# Antibody mutations at the surface of a YbaB/EbfC protein

The target is a YbaB/EbfC family DNA-binding protein from Mycobacteriales.

Target sequence: MTEPAHFAGAAVSRSGLISVETTETGLPLSISVDPSELGRDPEQLARDIVRLCRQAANRAKLMRRAALTEVGVGEDIMKRLGLPTADAVALQEAAEEDEIGYDPGSWLRTAYE

Starting antibody Fv, numbered sequentially along each chain: VH: EVQLVESGGGLIQPGGSLRLSCAASGLTIQIYDMHWVRQAPGKGLEWVSVLQVLDSTYYADSVKGRFTISRNNSKNTLYLQMNSLRAEDTAIYYCARLQGVNSHSWGQGTLVTVSS VL: DIQMTQSPSSVSASVGDRVTITCRASQGIDNRLAWYQQKPGKAPQLLIYAASNLQSGVPPRFSGSGSGTDFTLTITSLQPEDFASYYCQQYYSRTSYTFGGGTKVEIK

Modelled complex:
């Protein structure tokens, strides 16, 4: 029996033009970008890739959470390990989808207010 | 190489139940949205259901309340539990991943025939 | 649900012909539309995603256009291997992934 060293997660942009896979810390395992995205504003493309990597990392953390739940690890320990709940990840992803044209300053103010 | 292999199809009487399986290799189904799509003989494609990465499930109106999509992560297998089957459910059932750059995959399909 | 109306339902054509297939959504779906090809006895295969982007390995005689509600698949010089059924599919909704009714391209 071999336990994975890291859990992986994946995320895809709404258009399907950008796909990423990362570890739970956000380390990219793969990034796929359709050539049509190369005609976009580079800063917007970069922000989209960062957003997708964050989504993939959070989804990878949910994979670790699920594995720990199977062996009976309690919520207190999961919280100390920084593992988000599925509800928290879903809420964050919904907020990010509503912020098309995302600006980190504007997003940060909106998300915390 | 990604492979999706459906099984569990067959002949069933109206009102019966059947569980379809989709065994995946080369892809971890837990980290992607996974779909069932069906095609009645001589007809077009009809989307049936999705199981999203965050575990939300959605169904076409024609099957809602009768079909349940699920997965077993340790077996890397997607399921479709079909209850209260009717003649109009007769179709080839495909499991699929339907989104993303180089991320589309389809199984070969399994035939479900609902007939008295 | 978003309704996808595809036309024509069938077309008879000869090798070398230009074939145009249309797909109309009941509401705006931006560019979140895919086109699939299905040969008899086979599973569908992706041709085009995001309305106009060719999947890897798809010949350049295939092209897609449109955004919003009206979309078109064009085959600019039909080849023998292109006789198949074609389906559009919206993925704008994350809760429903409706297909068009299909277009069968037949040899004349």
């Amino acid at each position: 029996m071999t336990e994975p060293a890291h859990f992986a997660g994946a995320a895809v942009s709404r258009s399907g033009l950008i796909s990423v896979e990362t570890t739970e810390t956000g380390l990219p395992l793969s990034i796929s970008v359709d050539p049509s995205e190369l005609g976009r504003d580079p800063e917007q493309l970069a922000r989209d890739i960062v957003r997708l990597c964050r989504q993939a990392a959070n989804r990878a953390k949910l994979m670790r959470r699920a594995a720990l739940t199977e062996v009976g690890v309690g919520e207190d320990i999961m919280k100390r390990l920084g593992l988000p709940t599925a509800d928290a990840v879903a809420l964050q992803e919904a907020a990010e989808e509503d912020e098309i044209g995302y600006d980190p300053g504007s997003w940060l103010r909106t998300a915390y207010e | 190489e990604v492979q999706l292999v459906e099984s569990g199809g067959g002949l069933i009487q109206p009102g019966g139940s059947l569980r379809l399986s989709c065994a995946a290799s080369g892809l971890t189904i837990q980290i992607y949205d996974m779909h069932w799509v069906r095609q009645a003989p001589g007809k077009g494609l009809e989307w049936v259901s999705v199981l999203q990465v965050l575990d939300s499930t959605y169904y076409a109106d024609s099957v809602k309340g009768r079909f349940t999509i699920s997965r077993n992560n340790s077996k890397n297998t997607l399921y479709l539990q079909m209850n209260s089957l009717r003649a109009e459910d007769t179709a080839i059932y495909y499991c699929a991943r339907l989104q993303g750059v180089n991320s589309h995959s389809w199984g070969q399909g399994t035939l479900v025939t609902v007939s008295s | 649900d978003i309704q996808m109306t595809q036309s024509p339902s069938s077309v008879s054509a000869s090798v070398g012909d230009r074939v145009t297939i249309t797909c109309r959504a009941s509401q705006g779906i931006d560019n979140r539309l895919a086109w699939y090809q299905q040969k008899p006895g086979k599973a569908p295969q992706l041709l085009i995603y995001a309305a106009s982007n060719l999947q890897s390995g798809v010949p350049p005689r295939f092209s897609g256009s449109g955004s919003g509600t009206d979309f078109t698949l064009t085959i600019t010089s039909l080849q023998p291997e292109d006789f198949a059924s074609y389906y559009c599919q919206q993925y704008y909704s994350r809760t429903s992934y409706t297909f068009g009714g299909g277009t069968k391209v037949e040899i004349k």

All structures and outcomes here are computed, and none is measured.

## The CDR1 loops

In round 1, once heavy Ile31 to Lys is introduced, the predicted interaction strengthens greatly. Isoleucine lies against target Gly9, Ala10 and Met63. Lysine keeps Ala10 and Met63 and adds a salt bridge to target Glu21, the likely source of the gain. This design becomes the incumbent.

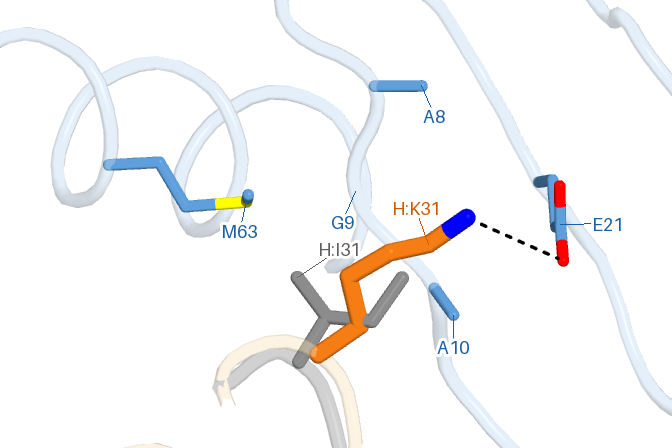
Heavy Ile31 to Lys near target Ala10, Glu21 and Met63, with the old side chain gray, the new one orange and target residues blue. In every panel, a dashed line is a polar contact in that particular model; the description keeps to bonds found in a majority of the models.

In round 2, the variant with heavy Tyr32 to Phe and light Arg32 to Phe gains predicted affinity. Heavy Phe32 stays against target Ala10 but gives up the hydrogen bond to Glu21. Light Phe32 rests on target Arg14 and Ser15 and removes a positive charge from beside Arg14. Less repulsion is a plausible reason, though neither mutation is tested alone. Both carry forward.

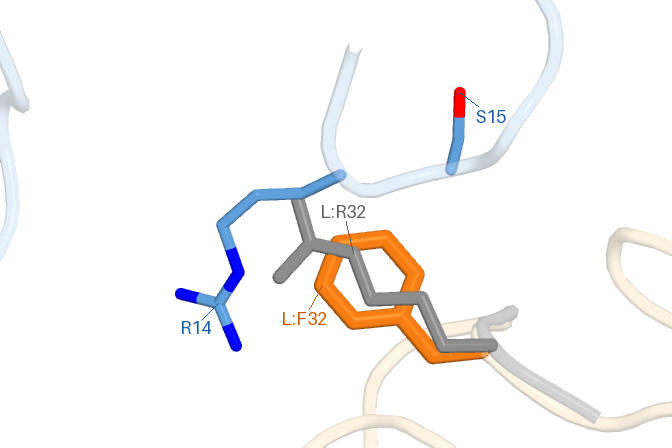
Light Arg32 to Phe beside target Arg14 and Ser15.

Round 3 changes heavy Gln30 to Met, and predicted binding goes down. Methionine keeps the contact with target Met63 and extends along that helix to Ala66. The contacts do not explain the loss, and glutamine stays.

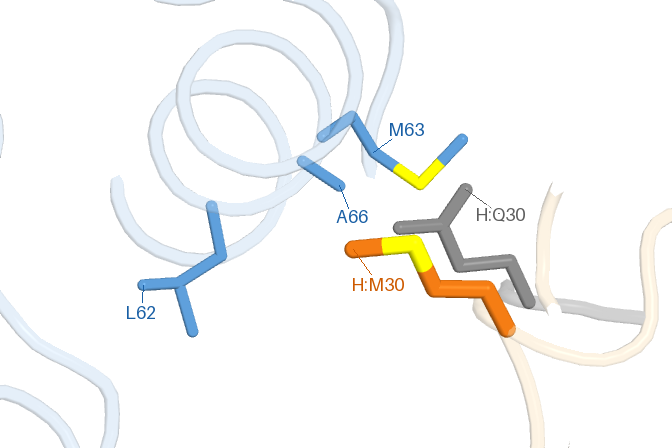
Heavy Gln30 to Met near target Leu62, Met63 and Ala66.

## The CDR3 loops and their surroundings

In round 4, the variant with heavy Val101 to Leu and light Tyr91 to Trp is predicted to perform on par with the incumbent. Leucine retains target Gly16 and Leu17 and reaches Asp34, but loses Ile18, Ser32 and the backbone hydrogen bond to Ser19. Tryptophan hydrogen-bonds to the backbone of target Arg14 instead of Ser15. Gains and losses may cancel, and neither mutation is kept.

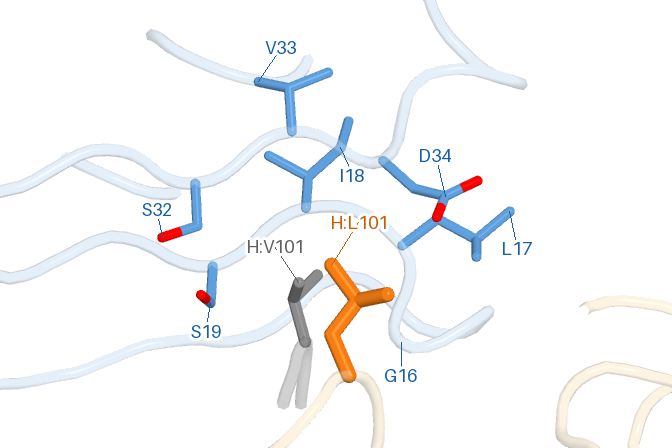
Heavy Val101 to Leu among target Gly16, Leu17, Ile18, Ser19, Ser32 and Asp34.

In round 5, light Tyr91 to Leu is expected to leave binding about as is. Tyrosine touches target Ser15 and bonds to its backbone, whereas leucine makes no lasting contact. The tyrosine therefore seems to contribute little, although small gains at heavy Lys31 and Val101 could mask its loss. The incumbent stands.

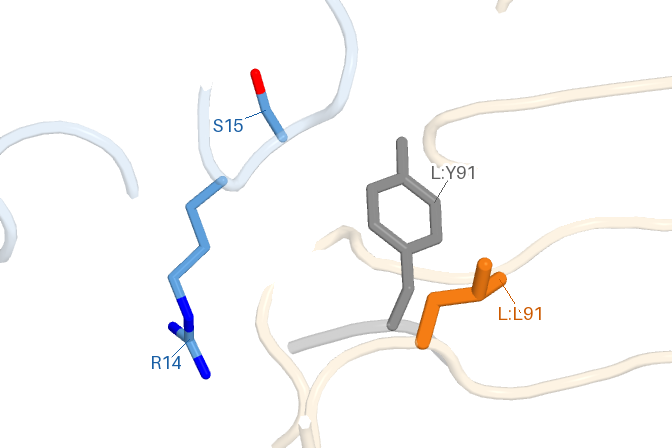
Light Tyr91 to Leu near target Arg14 and Ser15.

In round 6, with heavy Val53 to Glu and light Phe32 to Thr, predicted affinity decreases sharply. In the incumbent, the CDR-H2 valine lies against target Arg59 and the phenylalanine against Arg14 and Ser15. Glutamate might seem a natural partner for arginine, but the variant cannot be placed reliably on the target, so its contacts offer no explanation. Both mutations are dropped.

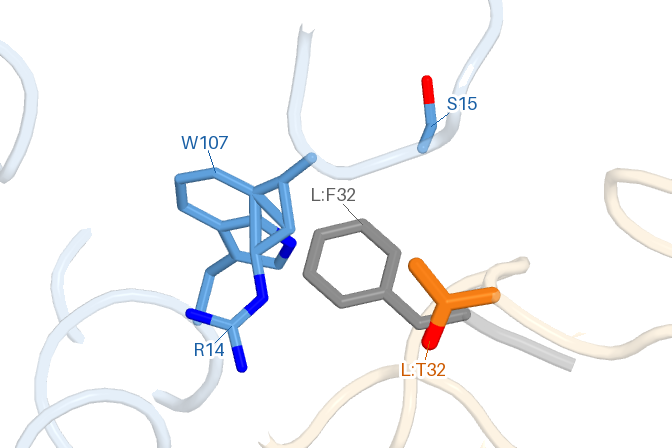
Light Phe32 to Thr with target Arg14, Ser15 and Trp107.

In round 7, once heavy Gln99 becomes Lys, the modelled interaction strengthens. Glutamine only grazes target Val12, while lysine lies along Val12 and Gly16 and hydrogen-bonds to the Arg14 backbone. Its length probably lets it reach a backbone carbonyl while its carbon chain covers the surface. This appears to outweigh lost hydrogen bonds from heavy Val101 to target Gly16 and light Tyr91 to target Ser15. Lys99 joins the incumbent.

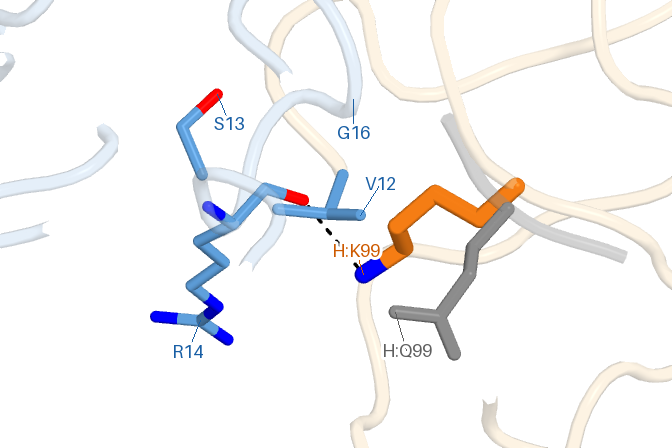
Heavy Gln99 to Lys beside target Val12, Arg14 and Gly16.

In round 8, the light Arg94 to Trp variant loses predicted affinity. Arginine sits close to the like charge of target Arg14 but forms a salt bridge with Glu97. Tryptophan touches both and is uncharged. The salt bridge seems worth more than relief from repulsion, and arginine stays.

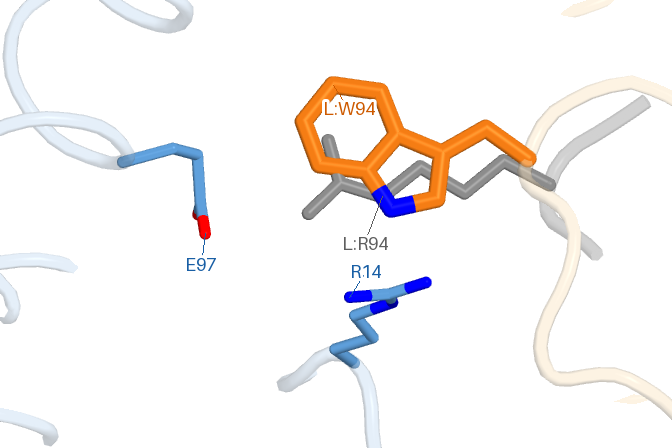
Light Arg94 to Trp near target Arg14 and Glu97.

## The helical face and the Asp34 region

Round 9 pairs heavy Leu54 to Met with light Phe32 to Tyr, and predicted binding goes down steeply. In CDR-H2, methionine keeps leucine's contacts with target Val89, Ala90 and Glu93 and adds Leu62. Tyrosine meets target Arg14 and Ser15 as phenylalanine does. The contacts neither explain the loss nor single out a mutation, and both are discarded.

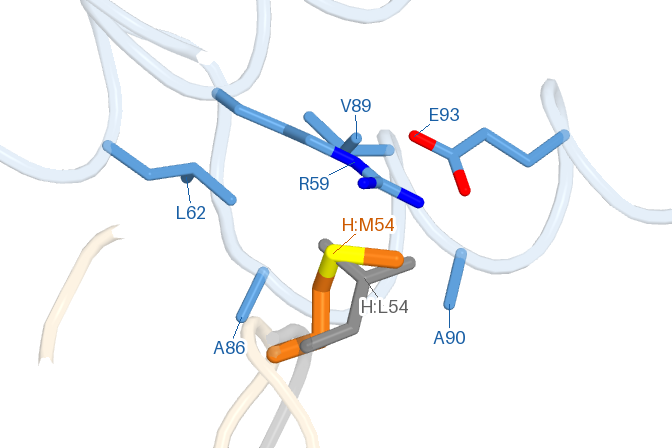
Heavy Leu54 to Met near target Leu62, Val89, Ala90 and Glu93.

In round 10, the variant with heavy Leu54 to Ala and light Tyr49 to His is predicted to perform about as well as the incumbent. Alanine still meets target Val89 and Ala90 but falls short of Glu93. At framework position 49, histidine preserves the hydrogen bond to target Asp34 while losing Leu17. Both sites seem to tolerate less bulk, at least together. Neither change carries forward.

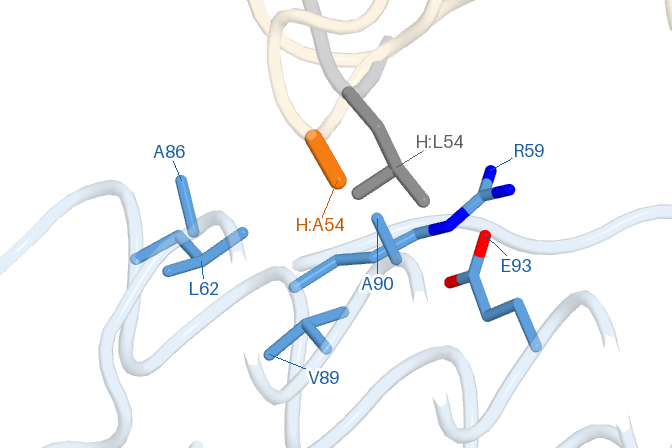
Heavy Leu54 to Ala near target Val89, Ala90 and Glu93.

In round 11, heavy Gly100 to Arg is expected to weaken binding greatly. This CDR-H3 glycine skims target Val12, Gly16 and Ser19. Arginine touches Gly16 and gains a salt bridge to Asp34, but neighboring heavy Lys99 loses its hold on target Gly16 and the Arg14 backbone. A side chain here may disturb the loop's fit, so glycine remains.

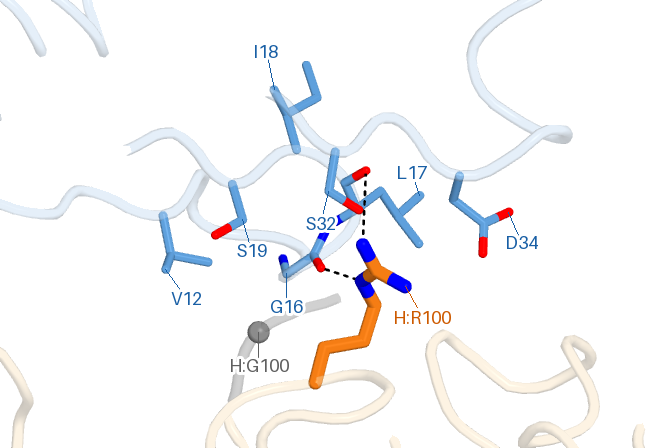
Heavy Gly100 to Arg among target Val12, Gly16, Ser19 and Asp34.

In round 12, with light Asn53 to His, predicted affinity decreases. The CDR-L2 asparagine hydrogen-bonds to target Asp34 and Ser36. Histidine keeps the Ser36 bond and touches Leu17 but loses Asp34, suggesting that the compact amide suits this polar pair better. Asparagine is retained.

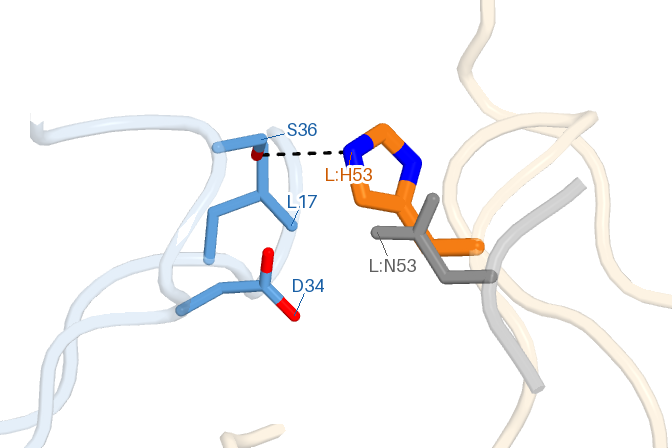
Light Asn53 to His near target Leu17, Asp34 and Ser36.

## Heavy CDR3 and the interface margins

In round 13, once heavy Thr28 to Ser is introduced, the predicted interaction persists essentially unaltered. Either CDR-H1 residue only brushes target Met63, so the methyl group probably matters little. The incumbent is unchanged.

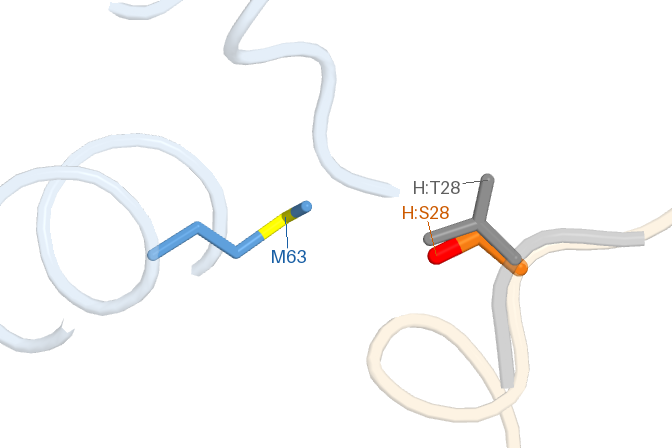
Heavy Thr28 to Ser near target Met63.

In round 14, the variant with heavy Lys99 to Phe and light Phe32 to Pro loses predicted affinity. Heavy Phe99 cannot donate lysine's hydrogen bond to target Arg14, leaves Gly16 and hardly reaches Val12. Proline makes only glancing contact with Arg14 and none with Ser15. Either loss of grip on this target loop could be responsible, and neither mutation is kept.

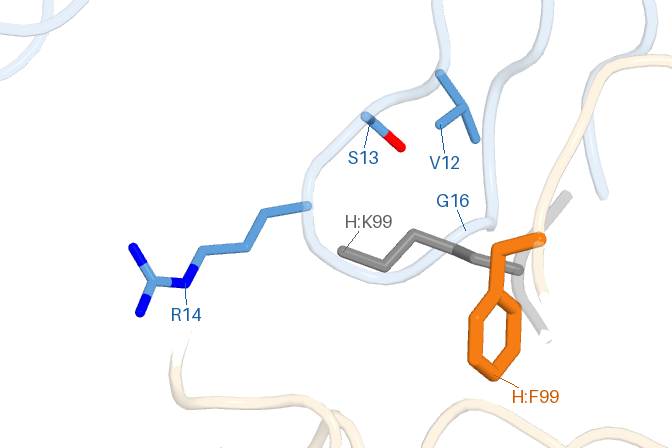
Heavy Lys99 to Phe near target Val12, Arg14 and Gly16.

Round 15 combines light Asp30 to Asn with light Tyr49 to Lys, and predicted binding stays roughly level. Position 30, in CDR-L1, has no persistent target contact in either form. Lysine keeps target Leu17 and replaces the hydrogen bond to Asp34 with a salt bridge. As with histidine, keeping a polar link to Asp34 may be enough. The incumbent stands.

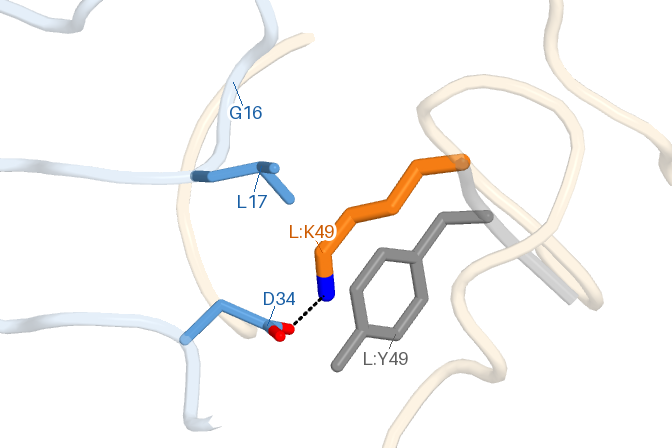
Light Tyr49 to Lys beside target Leu17 and Asp34.

In round 16, the heavy Gly100 to Asp variant is predicted to perform worse than the incumbent. Like glycine, aspartate makes only faint contact with target Val12, Gly16 and Ser19. However, heavy Lys99 loses target Val12 and its bond to Arg14, and heavy Val101 loses its bond to target Ser19. Since either charge at position 100 unsettles Lys99, the loop probably depends on glycine's small size or flexibility. The mutation is dropped.

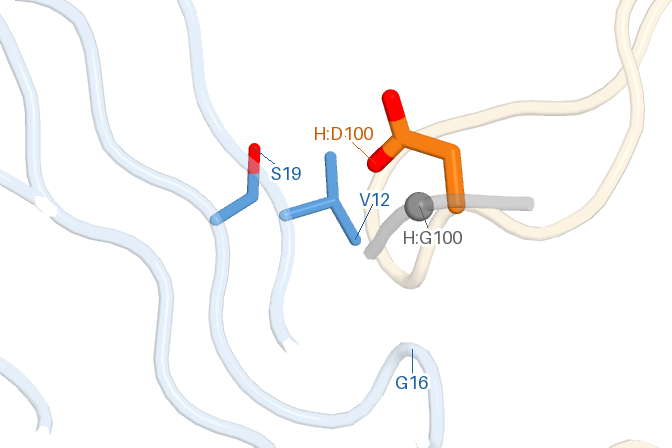
Heavy Gly100 to Asp near target Val12, Gly16 and Ser19.

## The assembled interface

The best design is the incumbent from round 7, carrying heavy Ile31 to Lys, Tyr32 to Phe and Gln99 to Lys, with light Arg32 to Phe. Its interface is modelled with confidence, and it is predicted to bind far better than the starting antibody.

Final sequence: VH: EVQLVESGGGLIQPGGSLRLSCAASGLTIQKFDMHWVRQAPGKGLEWVSVLQVLDSTYYADSVKGRFTISRNNSKNTLYLQMNSLRAEDTAIYYCARLKGVNSHSWGQGTLVTVSS VL: DIQMTQSPSSVSASVGDRVTITCRASQGIDNFLAWYQQKPGKAPQLLIYAASNLQSGVPPRFSGSGSGTDFTLTITSLQPEDFASYYCQQYYSRTSYTFGGGTKVEIK

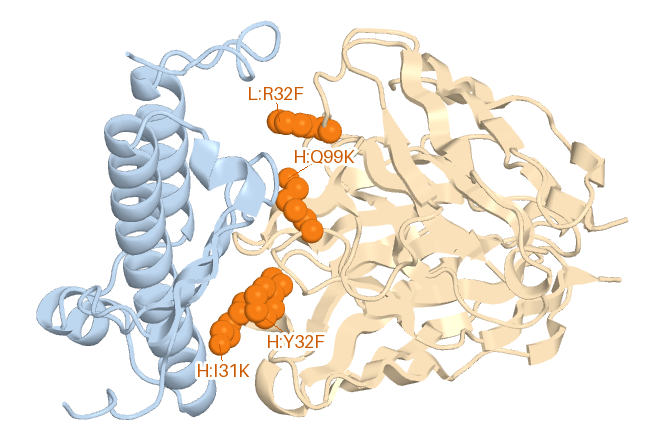
The final complex, with the target pale blue, the binder pale orange and side chains that differ from the start as orange spheres.

The predictions favor long, positively charged side chains at heavy 31 for target Glu21, heavy 99 for the Arg14 backbone and light 94 for Glu97. They favor glycine at heavy 100, glutamine over methionine at heavy 30, and asparagine at light 53 for target Asp34 and Ser36. Phenylalanine is favored at position 32 of both chains, facing target Ala10 from the heavy chain and Arg14 from the light, though the evidence comes only from paired mutations.

Heavy Val53, Leu54 and Val101 supply nonpolar contact with target Arg59, Val89 and Leu17, respectively. Light 49 appears to accept several polar partners for Asp34, and heavy 28 and light 30 and 91 tolerate the changes tried. The predictions argue against charged side chains at heavy 100, against trading the Glu97 salt bridge or the Asn53 bond to Asp34 for ring contacts, and against assuming that any added contact or salt bridge will help.